# Shaping a nanobody against a DUF4259 domain-containing protein

An aspartate projects from a helix of the target, a DUF4259 domain-containing protein from Bacillales, and meets the backbone of a nanobody loop. Around it lie other acidic side chains and a scattering of leucines and tyrosines.

Target sequence: MGSWGKASLESDEGLDVLEALIKYVVDRESVKLKDLITHYRELGLLSEDPEEEDYLYDNTAIALAEIVCAYIENGKTKYEELSGLKEIVWETEELLELKQLVQQVLDNKGGERELYELREDDSDWMKHMENVIRILSKRI

Starting nanobody: QLQLVESGGGLVQAGGSMRLSCAASGTTGRLYFGWHRQAPGKQRELVAKIGIGFIEYDDSVKGRFTISRDNTKNTVYLQMNSLKVEDTAVYYCAAKSIKSPLEEYWGQGTQVTVSS

A model of the two together, with the target as the first chain:
Amino acid sequence: MGSWGKASLESDEGLDVLEALIKYVVDRESVKLKDLITHYRELGLLSEDPEEEDYLYDNTAIALAEIVCAYIENGKTKYEELSGLKEIVWETEELLELKQLVQQVLDNKGGERELYELREDDSDWMKHMENVIRILSKRI
Amino acid sequence: QLQLVESGGGLVQAGGSMRLSCAASGTTGRLYFGWHRQAPGKQRELVAKIGIGFIEYDDSVKGRFTISRDNTKNTVYLQMNSLKVEDTAVYYCAAKSIKSPLEEYWGQGTQVTVSS
């Protein structure tokens, strides 16, 4: 009931991330990745402690990375509600931060990440996670 | 332990309206909620779900049903308008914690019967 695909955007947690972004970018054609990360932390969808082991926070980080990857690869997402958002502006530091948040899930850093434990035997998920990291790395 | 109690079901004429409620107790955390239904001899199906900010509906109820929540009461609602005989089912409330999403909890169900 909480997930219907390999992407974090294909989950209940991903729907909350997407809805928050849609609301944030109303009347904006451009946003800074730094400001998005701060916004998700203020909403309680991402932790102030970047290493905190939490299913919601891990999915938020991955869902945001999936969105950023869509802008890196295509200049847009598939979501019509985001069609007005023409770009996400980032510095290398912010992409590295996001990559580290995604990598720690794939590595099961801390040893008790519920998302990793649920997905570790799903080869399609593993390939997806590696692809997200690969795309982010293109611009680091 | 999270407990869910549904209320508001009963008998209604086709074309009528009914509001279901589901009160959650036993947790201090934020919850995702869903309404499901099961007609006799059929599989349980999702009707609507609500997250922190998202809402989704099954196509068969879009435009007729509205899910909402009151976080101060930890309660989810289902407003059902323009009811059809095909909406007859036992309606179940489901919830999961945003912090521990692998445990999904279910209420006992409430009967909704739509007569022609």

Numbering is sequential along each chain and follows no antibody scheme. All structures here are computed, and each change in binding is a prediction model's assessment of the interface rather than a measurement.

That aspartate is target Asp16. In the starting binder it hydrogen-bonds with Tyr32 of CDR1 and with the CDR2 backbone at Ile52, Gly53 and Phe54. Binder Lys49 and Lys96 form salt bridges with target Asp12, while the rest of CDR3 reaches target Met1, Leu118 and the loop from Asp54 to Tyr57. Each step mutates the current lead, initially this starting design.

1. Ile98→Phe is expected to reduce affinity. The CDR3 isoleucine rests against target Leu56, and with phenylalanine there the model cannot place the binder reliably. An aromatic ring may be too bulky beside this target loop, and Ile98 stays.

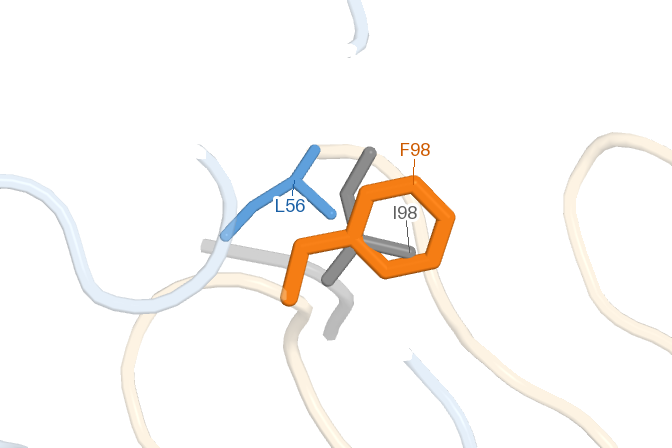
Ile98→Phe beside target Leu56, with the old side chain gray, the new one orange and the target's residues blue. Each close-up shows one of several predicted models, with close polar atoms joined by dashes; the description keeps to bonds found in a majority of the models.

2. Tyr32→Gly makes the nanobody far less likely to bind, by the model. The CDR1 tyrosine lies across target Asp12, Glu13 and Asp16 and hydrogen-bonds to the last. Glycine has no side chain for either task, which probably explains why no dependable complex emerges.

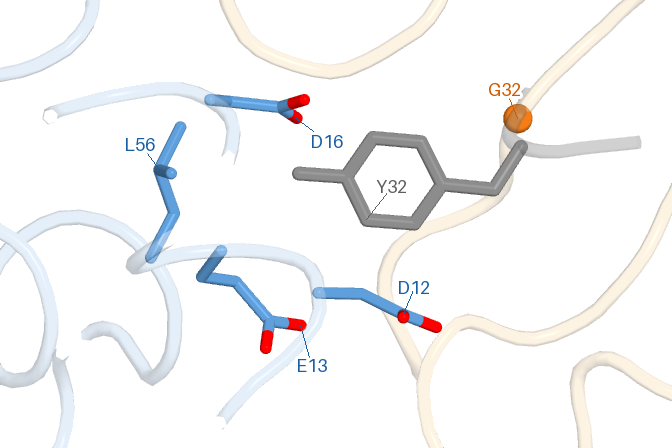
Tyr32→Gly with target Asp12, Glu13, Asp16 and Leu56.

3. Phe54→Ile gives a much poorer predicted binder. The CDR2 phenylalanine covers Asp12, Leu15 and Asp16 on the target helix, whereas the variant's placement is uncertain. Isoleucine is also hydrophobic, so the result suggests that the ring's broad, flat shape matters.

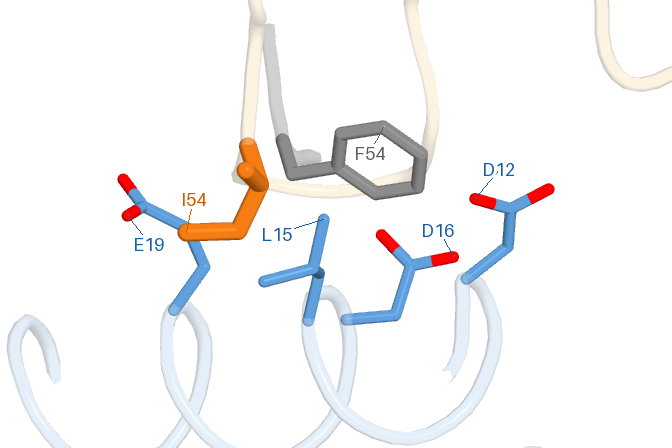
Phe54→Ile laid onto the earlier design's pose, with target Asp12, Leu15, Asp16 and Glu19.

4. Ile52→Leu is expected to enhance affinity, and the variant becomes the current lead. Both residues touch target Asp16 and hydrogen-bond to it through the CDR2 backbone, so the local contacts do not explain the gain. Elsewhere, binder Pro101 now meets target Glu114, hinting that moving the side chain's branch point lets the nanobody settle differently.

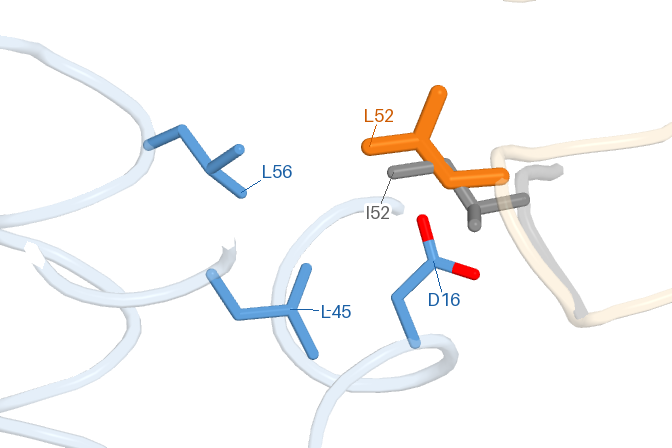
Ile52→Leu near target Asp16, Leu45 and Leu56.

5. Gly51→Tyr sharply reduces expected affinity. This CDR2 glycine only grazes target Asp16, yet the tyrosine variant has no well-defined binding mode. There may be no room for a ring, or the loop may need glycine's flexibility to present its backbone to the helix.

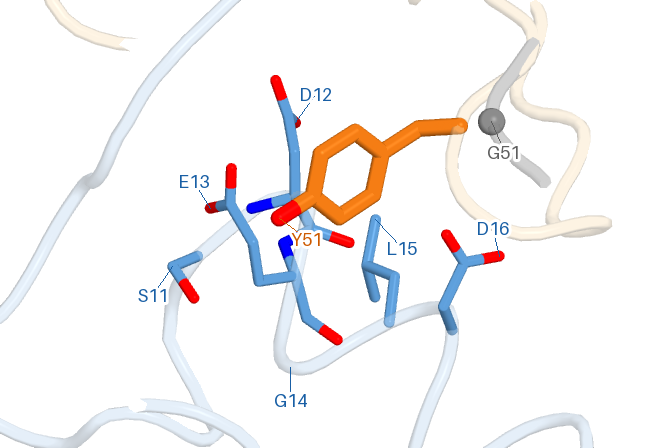
Gly51→Tyr superimposed on the earlier design's pose, with target Ser11 through Asp16.

6. Phe33→Leu + Ser100→Leu yields a poorer predicted binder, and neither mutation is kept. Position 33 in CDR1 skims target Met1 before and after, while position 100 in CDR3 loses its faint contact with target Glu114. Binder Lys49 also replaces binder Glu104 in packing against Met1. These small shifts do not reveal which mutation is responsible.

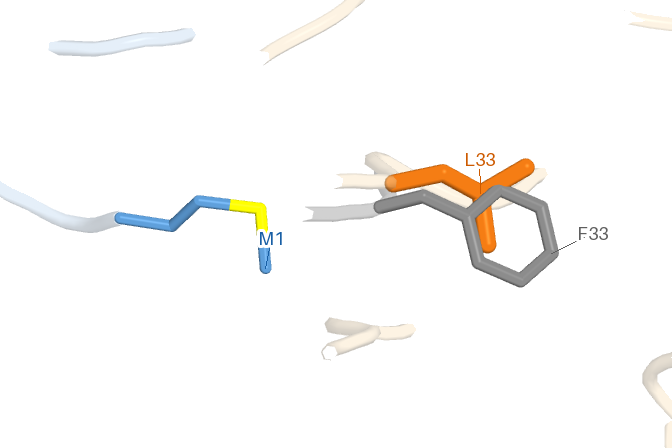
Phe33→Leu beside target Met1.

7. Lys96→Arg is more likely to bind, by the model, and is carried forward. In the current lead, this CDR3 lysine contacts target Met1 and forms salt bridges with target Asp12 and Glu13. Arginine gives up the methionine contact but keeps the bridges. Its wide guanidinium group plausibly spans neighboring carboxylates better than lysine's compact amino group.

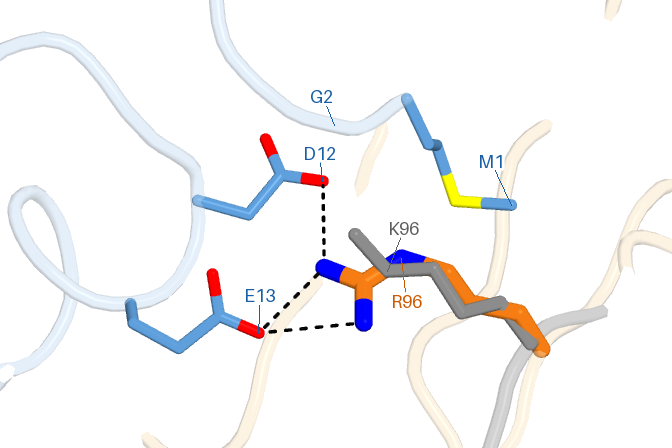
Lys96→Arg with target Met1, Gly2, Asp12 and Glu13.

8. Phe54→Asn + Leu102→Asn is expected to reduce affinity greatly. Binder Phe54 had covered target Asp12, Leu15, Asp16 and Glu19, and Leu102 in CDR3 had leaned on target Leu118. With small polar amides in both places, the model finds no convincing complex. Step 3 makes the lost ring a likely cause, though the mutations are not separated here.

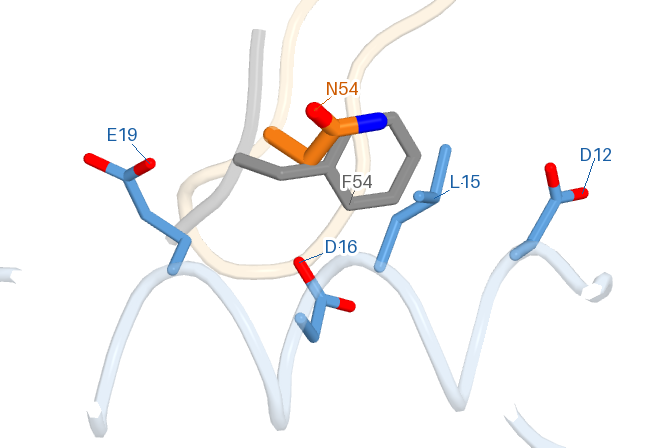
Phe54→Asn against target Asp12, Leu15, Asp16 and Glu19.

9. Tyr32→Leu produces a far poorer predicted binder. Tyrosine's contacts with target Asp12, Glu13 and Asp16 give way to an uncertain docking. Taken with step 2, this suggests that hydrophobic bulk is insufficient: the acidic patch seems to suit a ring bearing a hydrogen-bond donor.

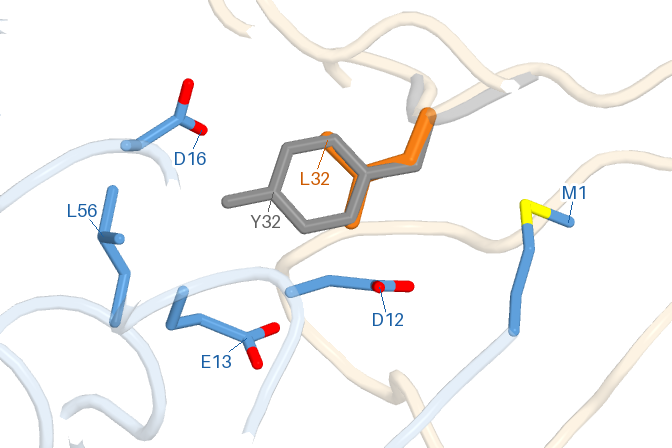
Tyr32→Leu laid onto the earlier design's pose, with target Met1, Asp12, Glu13, Asp16 and Leu56.

10. Glu104→Lys leaves the nanobody much less likely to bind, by the model. The CDR3 glutamate merely brushes target Met1, and the variant cannot be positioned with confidence, so contacts offer little explanation. One possibility is that a positive charge here disturbs CDR3 by repelling binder Arg96.

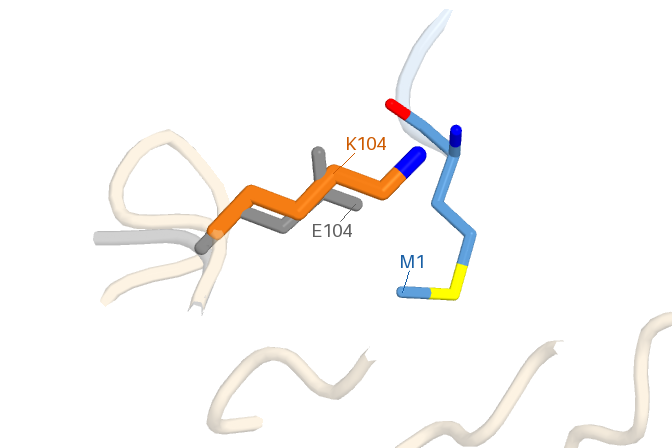
Glu104→Lys overlaid on the earlier design's pose, beside target Met1.

11. Glu56→Tyr leaves expected affinity about the same. The CDR2 glutamate lies against target Leu15, while tyrosine makes no consistent contact with the target. That packing therefore appears dispensable, but with no gain the current lead keeps Glu56.

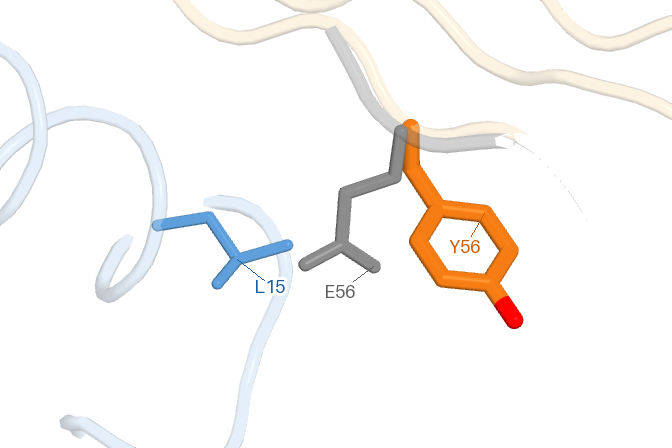
Glu56→Tyr near target Leu15.

12. Ile98→Thr gives a better predicted binder, which becomes the current lead. By now the isoleucine only skims target Tyr55 and Leu56, and threonine likewise just reaches Leu56, so no added contact accounts for the gain. Together with phenylalanine in step 1, the result suggests that a smaller, more polar residue sits more easily beside this loop.

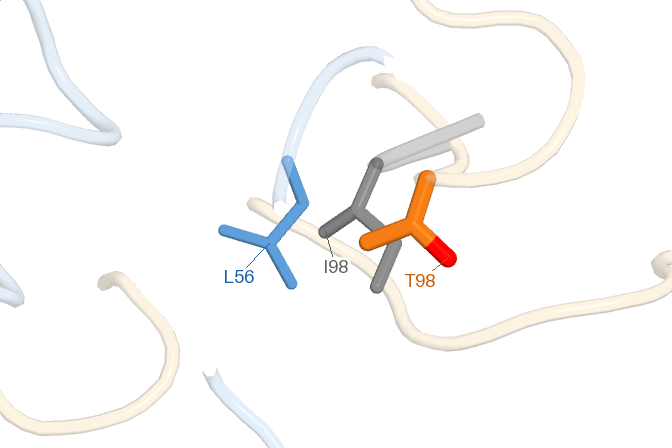
Ile98→Thr beside target Leu56.

13. Pro101→Thr is about as likely to bind as the current lead, by the model. The CDR3 proline contacts target Tyr55 and Glu114. Threonine keeps the first contact and hydrogen-bonds to Glu114 through its backbone, while binder Ser100 and Leu102 also engage that glutamate. These additions may only offset the loss of proline's rigidity, and Pro101 remains.

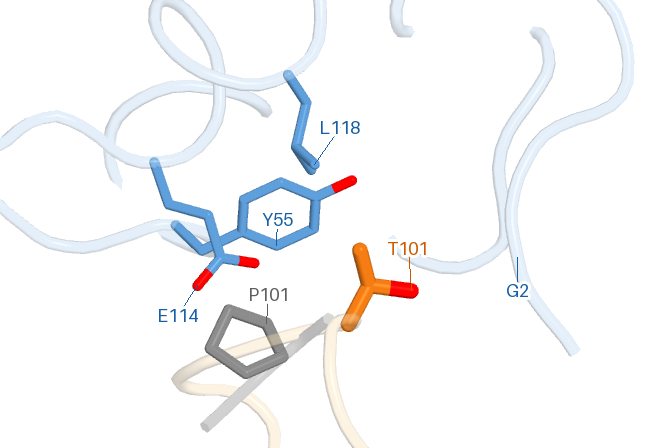
Pro101→Thr with target Gly2, Tyr55, Glu114 and Leu118.

14. Leu102→Arg makes little difference to expected affinity and is not adopted. Leucine nestles against target Tyr55 and Leu118, whereas arginine makes only glancing contact with target Glu114, Glu117 and Leu118. Binder Pro101 also parts from Glu114. No salt bridge forms, although general attraction to the acidic surface might compensate for the lost packing.

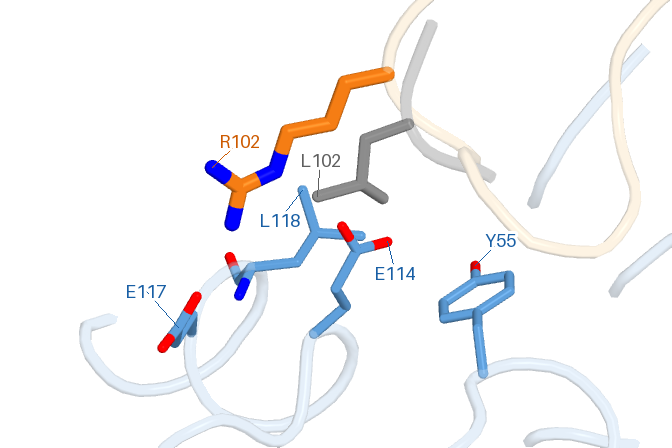
Leu102→Arg among target Tyr55, Glu114, Glu117 and Leu118.

15. Glu104→Leu is neither a better nor a poorer predicted binder. Leucine turns glutamate's marginal touch on target Met1 into fuller packing, as suits a pair of nonpolar side chains. The contact seems to add little, and the current lead stands.

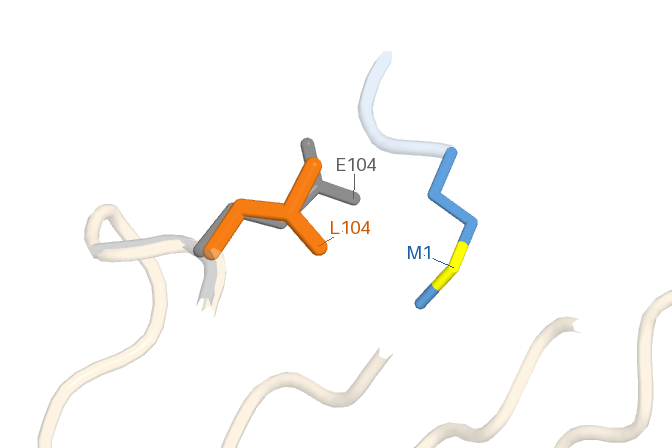
Glu104→Leu beside target Met1.

16. Glu104→Thr has essentially no effect on expected affinity and is also set aside. The light touch on target Met1 disappears, with no lasting contact in its place. Since both neutral replacements are tolerated, the penalty in step 10 more likely comes from adding lysine than from removing glutamate.

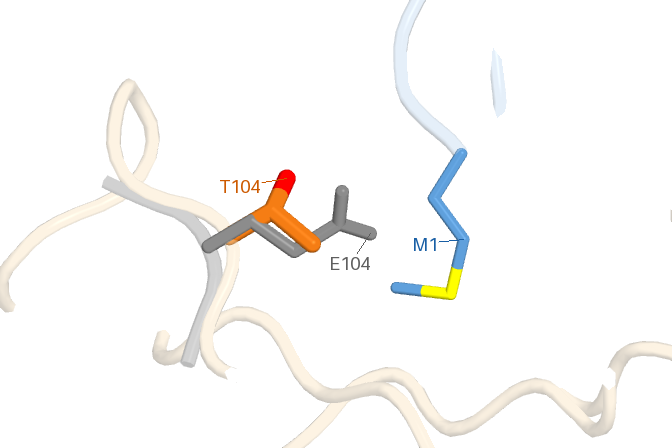
Glu104→Thr near target Met1.

17. Glu56→Asp + Arg96→Leu is far less likely to bind, by the model. Aspartate no longer reaches target Leu15, and leucine trades the salt bridges with target Asp12 and Glu13 for packing against Met1. Binder Arg30 shifts from target Gly44 to Asp54 and Leu56, and binder Ser100 gains a hydrogen bond to target Glu114. Meanwhile, binder Tyr32 and Pro101 lose their packing with target Asp16 and Tyr55, respectively. Given steps 7 and 11, the missing salt bridges are the likelier cause, although neither mutation is tested alone.

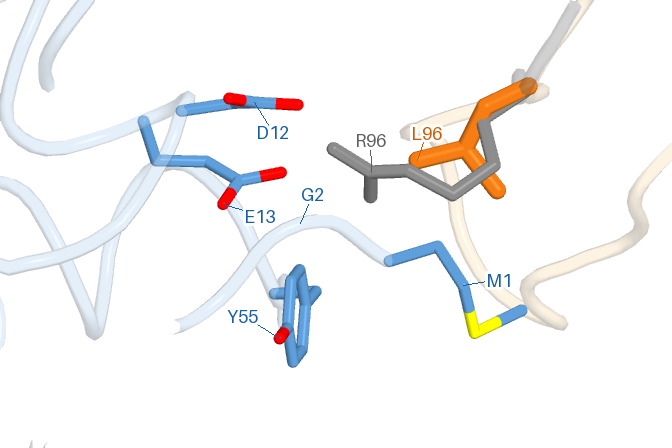
Arg96→Leu with target Met1, Gly2, Asp12, Glu13 and Tyr55.

18. Gly53→Val + Leu102→Phe is expected to enhance affinity, and both mutations are kept. Valine preserves the CDR2 backbone hydrogen bond to target Asp16 and adds packing along the helix at Asp16, Glu19 and Ala20. Phenylalanine leaves target Tyr55, retains Leu118 and extends over Glu114 and Glu117. Binder Leu52 moves its packing from target Asp16 to Leu45, binder Pro101 moves from target Glu114 to Leu118, and binder Thr98 forms a backbone-to-backbone hydrogen bond with target Leu56. Both larger side chains plausibly improve the fit, but their contributions cannot be separated.

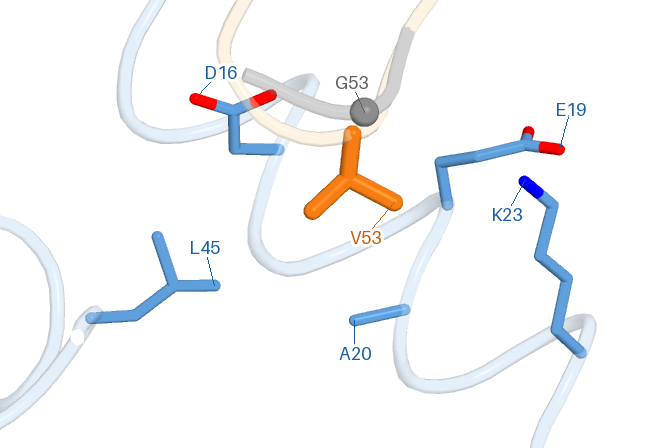
Gly53→Val with target Asp16, Glu19, Ala20, Lys23 and Leu45.

The best design overall carries Ile52→Leu + Gly53→Val + Lys96→Arg + Ile98→Thr + Leu102→Phe. It is a far better predicted binder than the start, and its interface is modelled with confidence.

Final nanobody: QLQLVESGGGLVQAGGSMRLSCAASGTTGRLYFGWHRQAPGKQRELVAKIGLVFIEYDDSVKGRFTISRDNTKNTVYLQMNSLKVEDTAVYYCAARSTKSPFEEYWGQGTQVTVSS

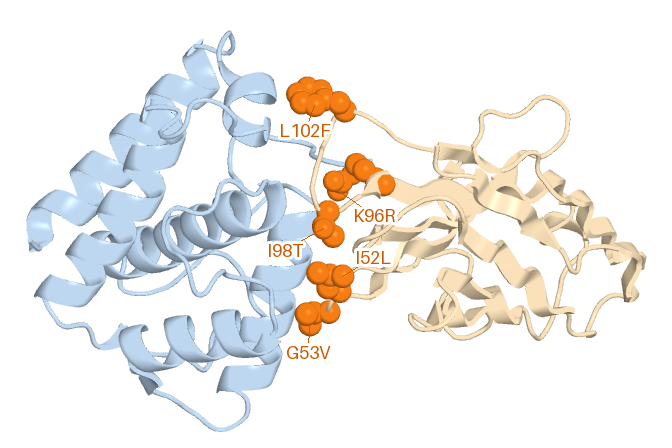
The whole final complex, with the target pale blue, the binder pale orange and the side chains that differ from the start as orange spheres.

What this target wants, according to the predictions, is chiefly a close fit to its acidic helix. They favor tyrosine at binder position 32, a flat aromatic ring at 54, and a CDR2 backbone that hydrogen-bonds to target Asp16, with glycine at 51 and leucine at 52. Positive charge is favored where it pairs directly with carboxylates: arginine at binder position 96 bridges target Asp12 and Glu13, alongside the untested binder Lys49 at Asp12.

Beyond that core, the predictions favor a small residue such as threonine at binder position 98 and, as a pair, valine at 53 with phenylalanine at 102. Binder positions 56, 101 and 104 tolerate some substitution without benefit. The changes to avoid are stripping the rings from 32 or 54, placing bulky aromatics at 51 or 98 and, probably, removing the charge at 96. Lysine at 104 is also strongly disfavored, so even against this acidic target, the predicted value of a positive charge depends on where it sits.